Designing a nanobody against a Mor transcription activator domain protein

A site that mixes hydrophobic side chains, exposed backbone and charged groups poses a chemical problem: a binder must cover the nonpolar surface without leaving polar atoms buried and unpaired. The target here, a Mor transcription activator domain-containing protein from Eubacteriales, presents such a site across its helices and a short connecting loop.

Target sequence: MSNVVSIEKLKKVVGEAAFQELVNHLPGKNIYIPKNFNEKYHDRKKRNNLIRKDYAAGMEVSDLAAKYGLSRGTIYKIIEKH

Starting nanobody: QVQLVETGGGLVQPGGSLRLSCTASGFIFRYHNMHWVRQAPGKGLEWLSSINDKDGSTSYADSVKGRFTISRDNAKNTLYLQMNSLQPDDTAVYFCARERRGINGSLSFYWGQGTQVTVSS

Folding the sequences together gives this model.
């Protein structure tokens, strides 16, 4: 199955007015929409920096694991590696 | 199982000097700002000094500025307080502290057991 969307489907999803704005402002462009775009921490580099900032402020590894949805082992790797 | 253990207290004459140590375990020491506080008999806690984790910058309460020096050795997981020109009013239990932040943003501190400093002739 293709990861390419027809123009007709895109217009149906965004509506005629929004589609015309895409044409006017982004001609000739390819757009990738990640499957995980709506996840709170989709940029792993930014997420890891927030984890390190929270740890430095005094947040414990167990609380970091809960807040960021990661295992304690992963949290340790992120903070020790840096 | 954050542990902070203070040592180096004792009895000293006015004008004397002491060096306190705080050995840390159970966390990655280099990440955390560290603090010294004291509690004189019958009084509340008094903040004395802090040292920043990143650049090593320091701050001091006016009551100890110029007499006390905070330092740290990240390789030894140890915080220090050099105390000079000690006076009877410096008599207190001295604690090192690390900030503790809850998931909801609440702030508290981990403390050691403290070390007694008595300045008396």
């Amino acid at each position: 199955m293709s990861n390419v969307v027809s123009i007709e489907k895109l217009k149906k999803v965004v509506g005629e007015a929004a589609f015309q704005e895409l044409v006017n402002h982004l001609p000739g462009k390819n757009i990738y929409i990640p499957k995980n775009f709506n996840e709170k921490y989709h940029d792993r580099k930014k997420r890891n920096n927030l984890i390190r900032k929270d740890y430095a402020a005094g947040m414990e590894v167990s609380d970091l694991a809960a807040k960021y949805g990661l295992s304690r082992g992963t949290i340790y790797k992120i903070i020790e590696k840096h | 199982q954050v542990q902070l253990v203070e040592t180096g207290g004792g009895l000293v004459q006015p004008g004397g000097s002491l060096r306190l140590s705080c050995t840390a375990s159970g966390f990655i020491f280099r990440y955390h700002n560290m603090h010294w506080v004291r509690q004189a008999p019958g009084k509340g806690l008094e903040w004395l000094s802090s040292i920043n984790d990143k650049d090593g910058s320091t701050s001091y309460a006016d009551s100890v500025k110029g007499r006390f020096t905070i330092s740290r050795d990240n390789a030894k997981n140890t915080l220090y307080l050099q105390m000079n020109s000690l006076q009877p009013d410096d008599t207190a239990v001295y604690f090192c502290a690390r900030e503790r932040r809850g998931i909801n943003g609440s702030l508290s501190f981990y403390w050691g057991q403290g070390t007694q400093v008595t300045v008396s002739s």

All structures, and all verdicts on whether binding rises, falls or holds, are computed rather than measured. Residues are numbered sequentially along each chain, without an antibody numbering scheme, and mutations are always in the binder.

At the start, the binder's CDR1 residues I28, Y31 and H32 cover target Y55, A56, I79 and E80. In CDR3, R101 hydrogen-bonds to the backbone of target A57 and G58, and I103 rests on target D63 and K67. Binder R98 bonds to the backbone of target G58 and forms a salt bridge with target E60, which also accepts a hydrogen bond from binder Y110.

The first candidate combines H32W, R101H and I103K, and gives a large predicted loss. No reliable bound structure emerges, so the damage cannot be traced to any one of the three altered contacts. The starting design is kept.

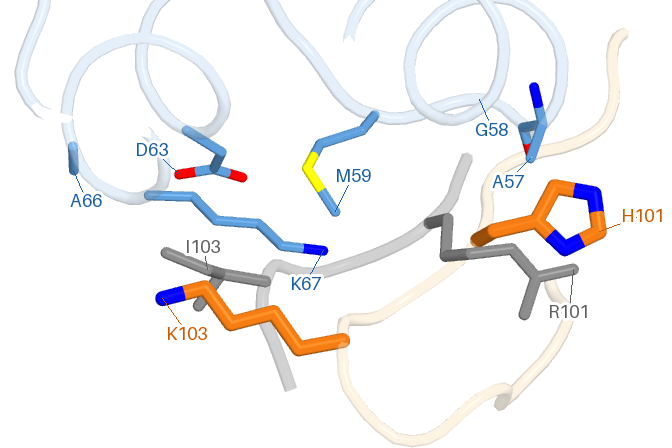
R101H and I103K laid onto the earlier pose near target A57, G58, D63 and K67, with old side chains gray, new ones orange and target residues blue. Only one of the repeated predictions is pictured each time, with dashes for its possible hydrogen bonds; the text follows the consensus of the predictions, so the two can differ.

R101L alone brings a predicted gain. Leucine gives up arginine's hydrogen bond to the backbone of target A57, but keeps the backbone-to-backbone bond with G58 and extends its packing from A57 and G58 to M59. A compact nonpolar cover for this target loop seems worth more than the lost bond. This becomes the best design so far.

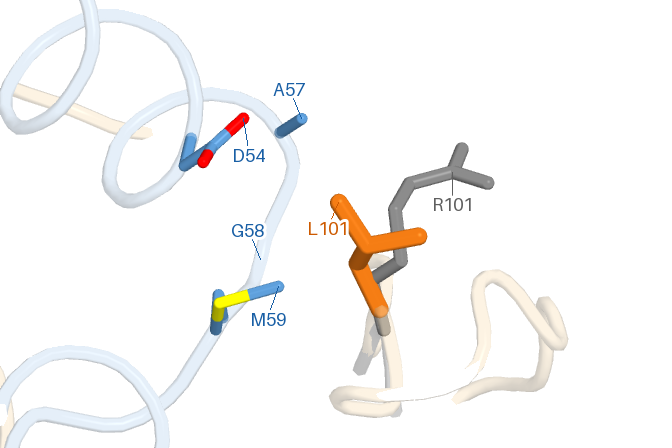
R101L beside target D54, A57, G58 and M59.

Adding I28L, H32L and D53A produces a predicted gain. Binder L28 keeps the backbone hydrogen bond to target Y55 and touches Y76 and E80 as well as the Y55 and I79 that isoleucine covered in the preceding design. Binder L32 lies on target Y55 and A56, as histidine did, while position 53 makes no lasting contact. Binder R30 and Y31 lose hydrogen bonds to the target backbone, so better nonpolar packing may again outweigh polar contacts. All three mutations are carried forward, their separate shares unknown.

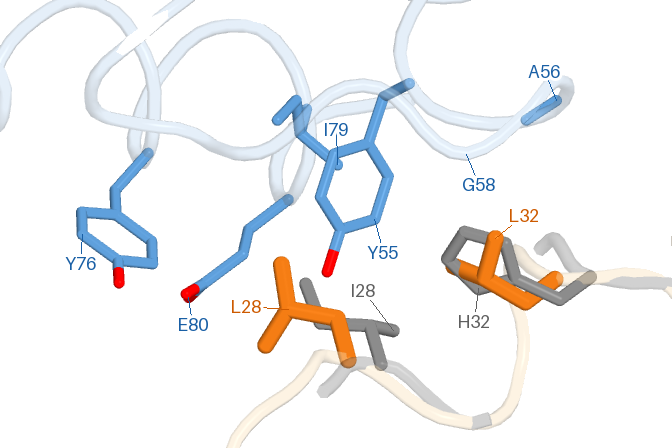
I28L and H32L beside target Y55, A56, Y76, I79 and E80.

With Y31F, L32M and E99A, the result is a predicted gain. Binder F31 adds target E80 to its contacts with Y55 and I79, and binder M32 reaches beyond target Y55 and A56 to G58. Position 99 only grazes the target before and after. Binder N33 now packs against target A56 and makes two hydrogen bonds to its backbone, although binder I103 and Y110 lose some packing. CDR1 appears to seat more closely, and the three mutations join the best design so far.

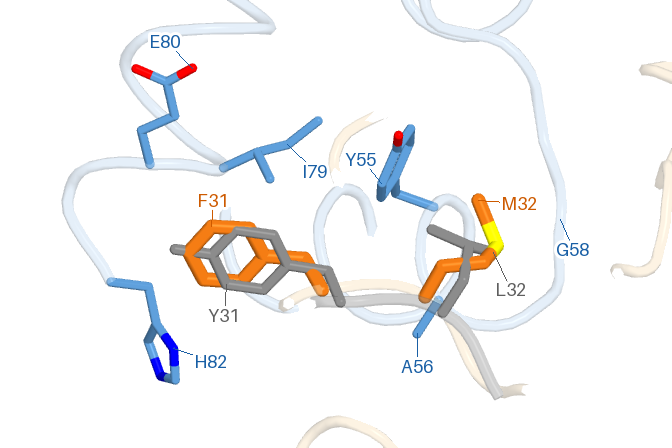
Y31F and L32M beside target Y55, A56, G58, I79 and E80.

The candidate with A99N, R100K and Y110A shows a predicted loss. Alanine cannot make tyrosine's hydrogen bond to target E60, which is a plausible cause. However, binder K100 also drops arginine's faint contact with that glutamate, and binder L28 leaves target E80, so the blame may be shared.

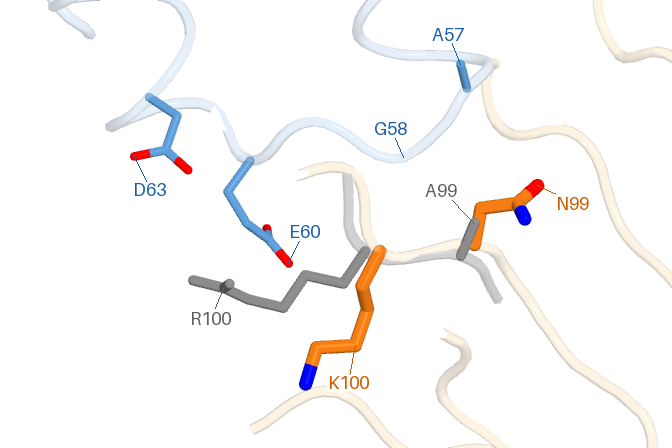
A99N and R100K beside target A57, G58, E60 and D63.

M32H, tried singly, causes a large predicted loss. Histidine gains a hydrogen bond to the backbone of target Y55 but loses methionine's packing against A56. A flexible nonpolar chain probably fits here better than a rigid polar ring, even one that adds a bond.

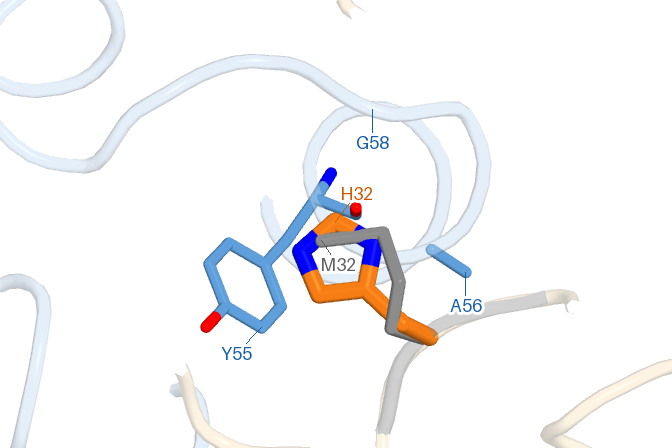
M32H beside target Y55, A56 and G58.

Together, F31Y, M32L and A99N lead to a predicted loss. Binder Y31 adds a hydrogen bond to the backbone of target E80, whereas L32 no longer reaches target G58, and N99 stays peripheral. Leucine's shorter reach may matter, but A99N has now appeared in two losing candidates.

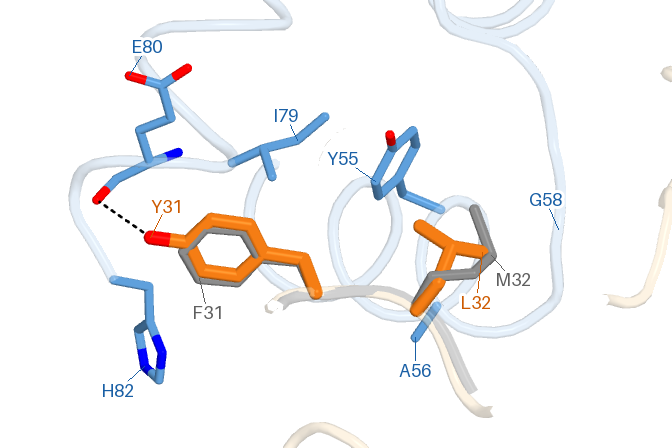
F31Y and M32L beside target Y55, A56, G58, I79 and E80.

For R100S, the prediction is a large loss, with no dependable placement of the binder. The arginine only brushes target G58 and E60, so direct contacts do not explain this. It may support the shape of CDR3 or supply favorable charge near the target's acidic residues.

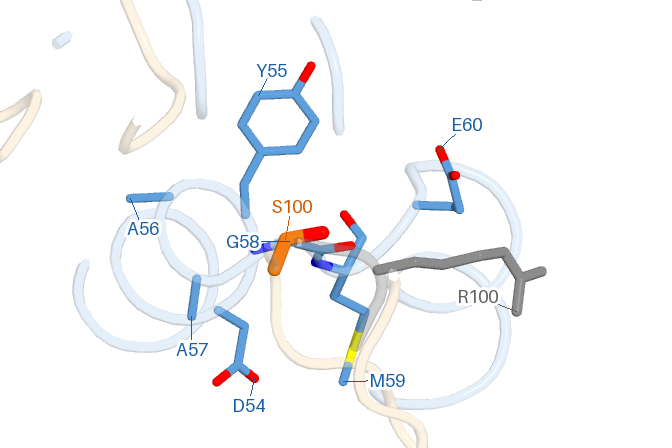
R100S laid onto the earlier pose near target residues D54 through E60.

F27G, R98E and L101M yield a large predicted loss, and the bound structure is uncertain. R98E puts a negative charge where arginine paired with target E60, which should be repulsive. Glycine at binder position 27 could also loosen CDR1, though neither effect is isolated.

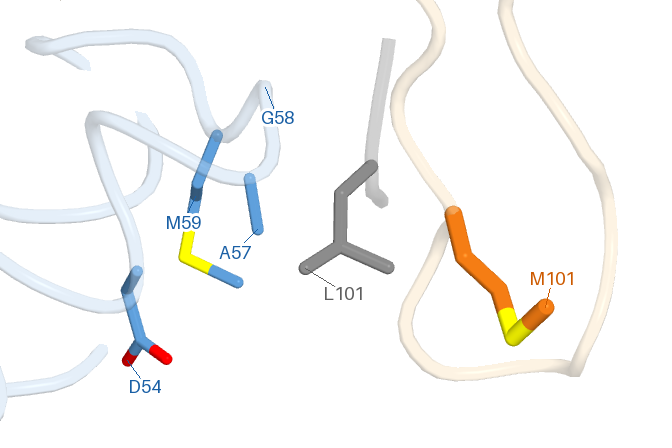
L101M laid onto the earlier pose near target D54, A57, G58 and M59.

Combining R98Y, R100Q and L101H gives a large predicted loss, again without a trustworthy complex. The binder gives up two positive charges, including the partner of target E60, along with the leucine that covered target M59. Any of these could contribute.

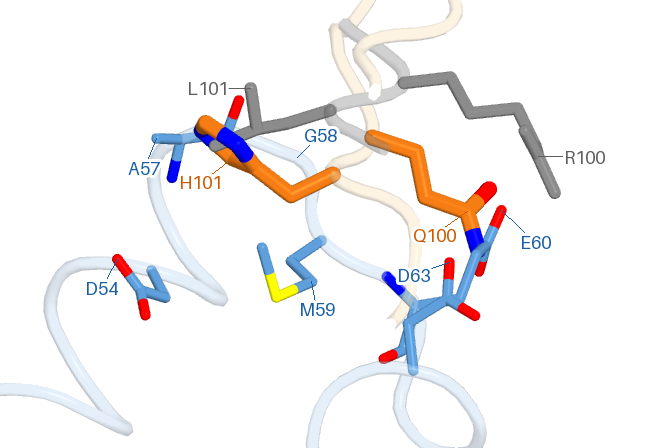
L101H and R100Q laid onto the earlier pose near target A57, G58, M59 and E60.

I103L leaves predicted binding about unchanged. Isoleucine touches target A66 and K67, while leucine touches M59, D63 and K67. One set of contacts apparently substitutes for the other, and the best design so far retains I103.

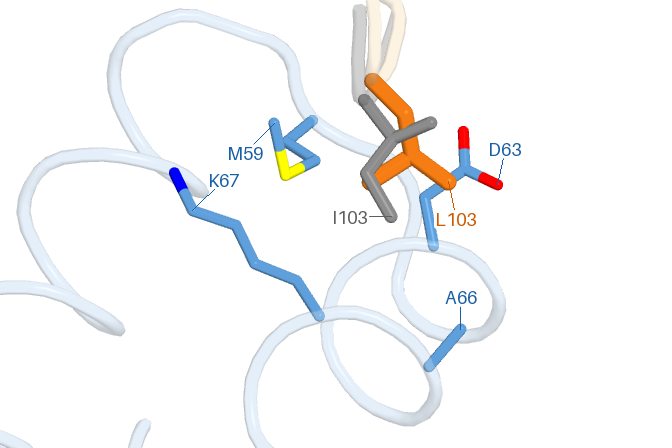
I103L beside target M59, D63, A66 and K67.

The set L28T, F31Y and A99I incurs a large predicted loss. The model cannot place this binder with confidence. Threonine is smaller and more polar than the leucine that spanned target Y55, Y76, I79 and E80, but added bulk at binder position 99 is also a possible cause.

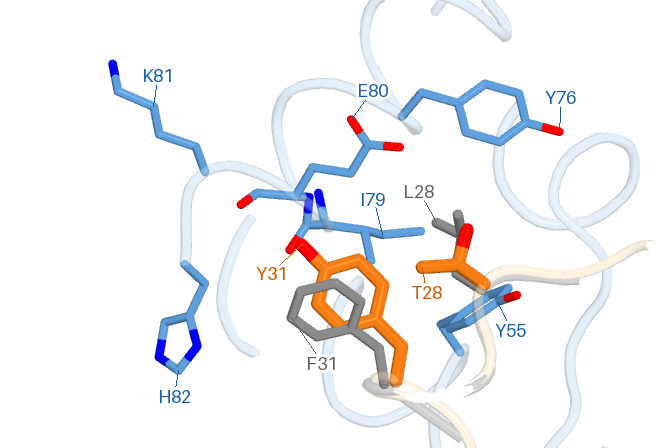
F31Y and L28T laid onto the earlier pose near target Y55, Y76, I79 and E80.

Introducing N33W, A99W and G102V results in a large predicted loss. Binder W33 keeps the packing and backbone-to-backbone bond with target A56 but lacks asparagine's side-chain hydrogen bond. Positions 99 and 102 remain marginal contacts, although larger residues there might strain CDR3.

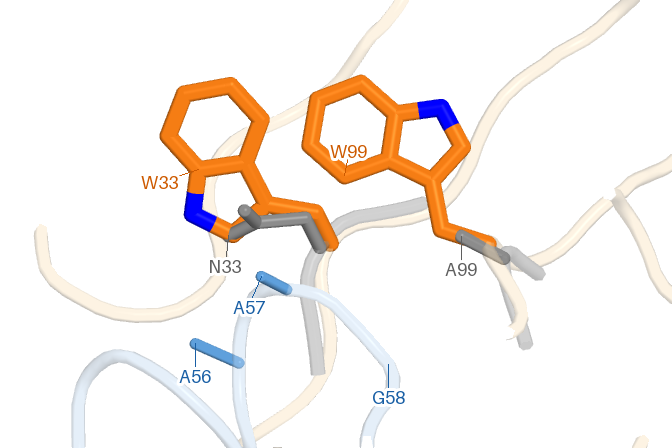
N33W and A99W beside target A56, A57 and G58.

L28I, M32H and L101R restore three starting residues, at a large predicted loss. Each sheds a packing partner on the target: I79, A56 and G58, respectively. Binder H32 and R101 add hydrogen bonds, yet these evidently fail to compensate, in keeping with the single mutations at both positions.

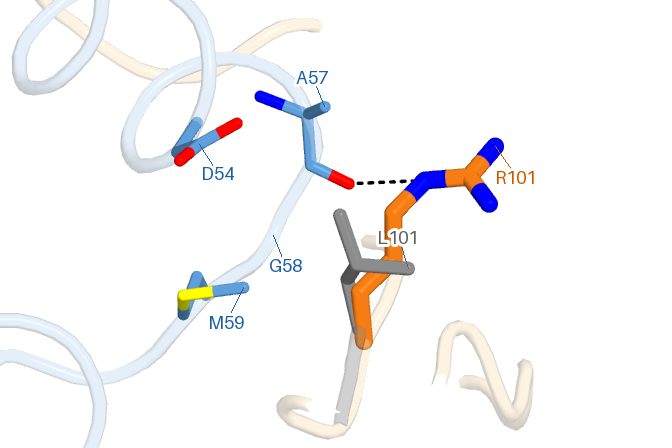
L101R beside target D54, A57, G58 and M59.

On its own, F31Y is predicted to be roughly neutral. The ring still lies against target Y55, I79 and E80, and the new hydrogen bond to the E80 backbone perhaps only repays the cost of taking the hydroxyl out of water. F31 stays, and the earlier losses involving F31Y probably arise from its companions.

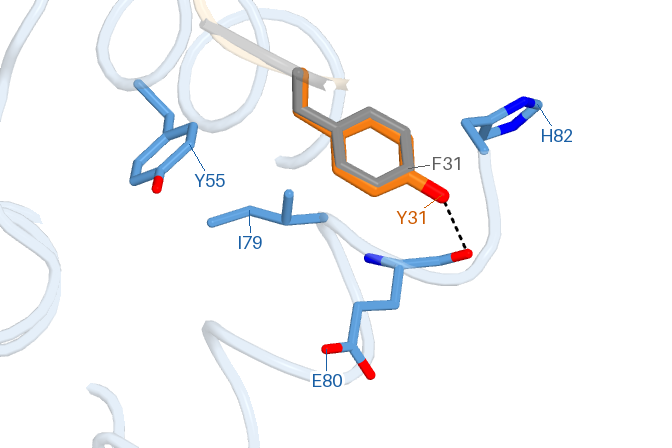
F31Y beside target Y55, I79, E80 and H82.

G102S makes little difference to predicted binding. Like glycine, serine only skims target M59 and D63, suggesting room for a small side chain with little to gain from it. The mutation is not carried forward.

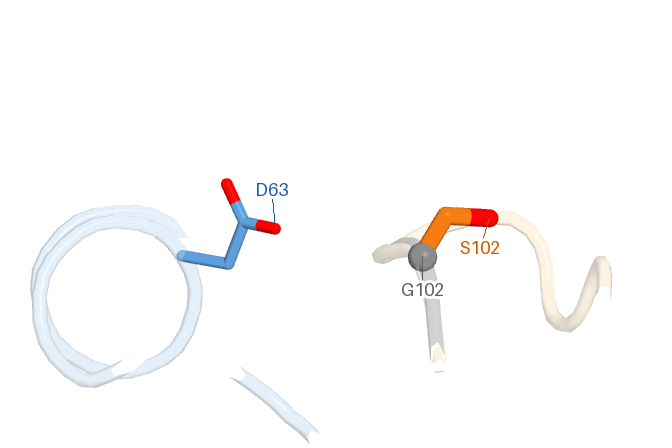
G102S beside target D63.

A candidate bearing N33V, R98Y and R100N suffers a large predicted loss and has no reliable binding mode. It removes the side chains that bonded to target A56, G58 and E60, plus binder R100, whose replacement by serine was costly alone.

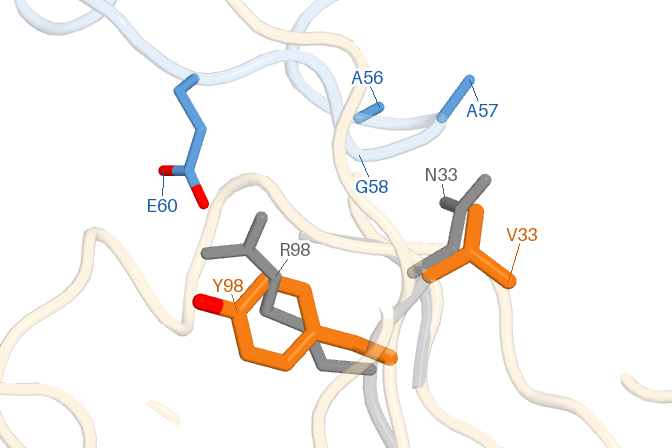
N33V and R98Y laid onto the earlier pose near target A56, A57, G58 and E60.

From M32D, R100Y and L101F comes a large predicted loss, with the complex too uncertain for new contacts to be read. Aspartate would bring charge to the surface that methionine covered on target Y55 and A56, though the two CDR3 mutations may matter as much.

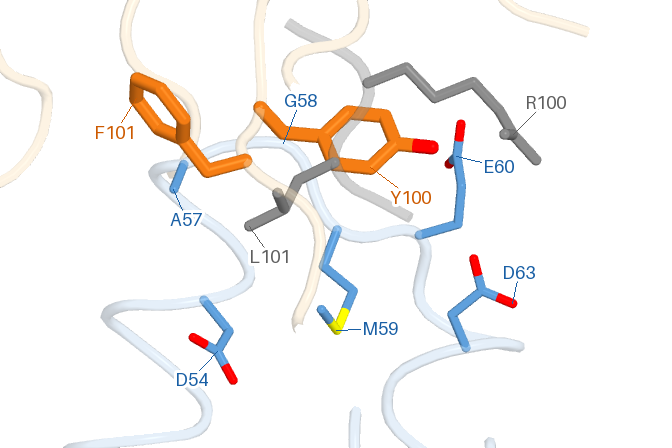
L101F and R100Y laid onto the earlier pose near target A57, G58, M59 and E60.

F31Y, A99I and I103V amount to a large predicted loss. Binder Y31 makes the same contacts as when it was neutral alone, which points toward the other mutations. The shorter V103 touches target D63 instead of A66 and K67, while I99 hardly meets the target and may disturb the binder's own loop.

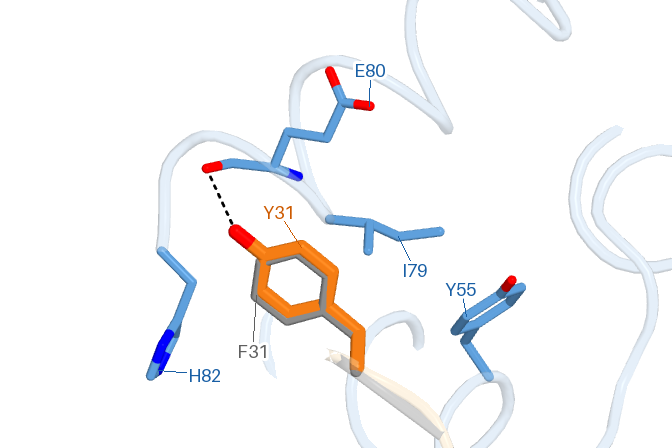
F31Y beside target Y55, I79, E80 and H82.

The best design overall carries I28L, Y31F, H32M, D53A, E99A and R101L. It shows a large predicted gain over the start, and its interface is modelled with confidence.

Final sequence: QVQLVETGGGLVQPGGSLRLSCTASGFLFRFMNMHWVRQAPGKGLEWLSSINAKDGSTSYADSVKGRFTISRDNAKNTLYLQMNSLQPDDTAVYFCARARLGINGSLSFYWGQGTQVTVSS

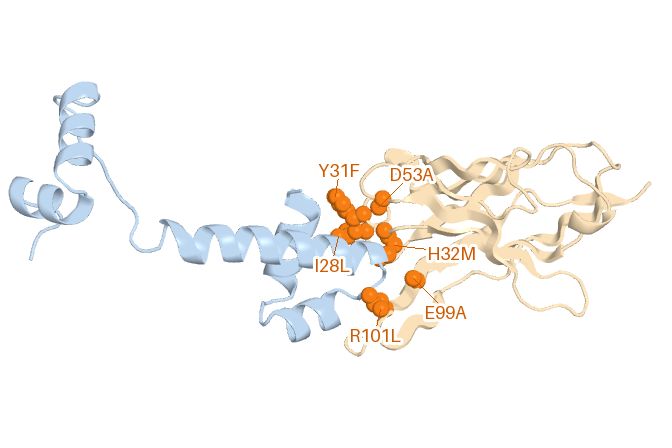
The final complex, with the target pale blue, the binder pale orange and side chains that differ from the start as orange spheres.

Against this target, the predictions favor nonpolar packing around a few specific polar contacts. In CDR1, they favor leucine at 28 across target Y55, Y76, I79 and E80, phenylalanine or tyrosine at 31, methionine at 32 over target Y55, A56 and G58, and asparagine at 33 to bond with the backbone of target A56. In CDR3, they favor R98 and Y110 as partners for target E60, leucine at 101 along target A57 to M59, and isoleucine or leucine at 103 against target K67. Binder R100 is best retained despite its slight contact.

The predictions disfavor trading packing for hydrogen bonds, as histidine at 32 and arginine at 101 do. Less certainly, because the evidence comes from combined mutations, they also disfavor replacing R98, shrinking the side chains at 28 or 103, and putting anything bulky in place of A99.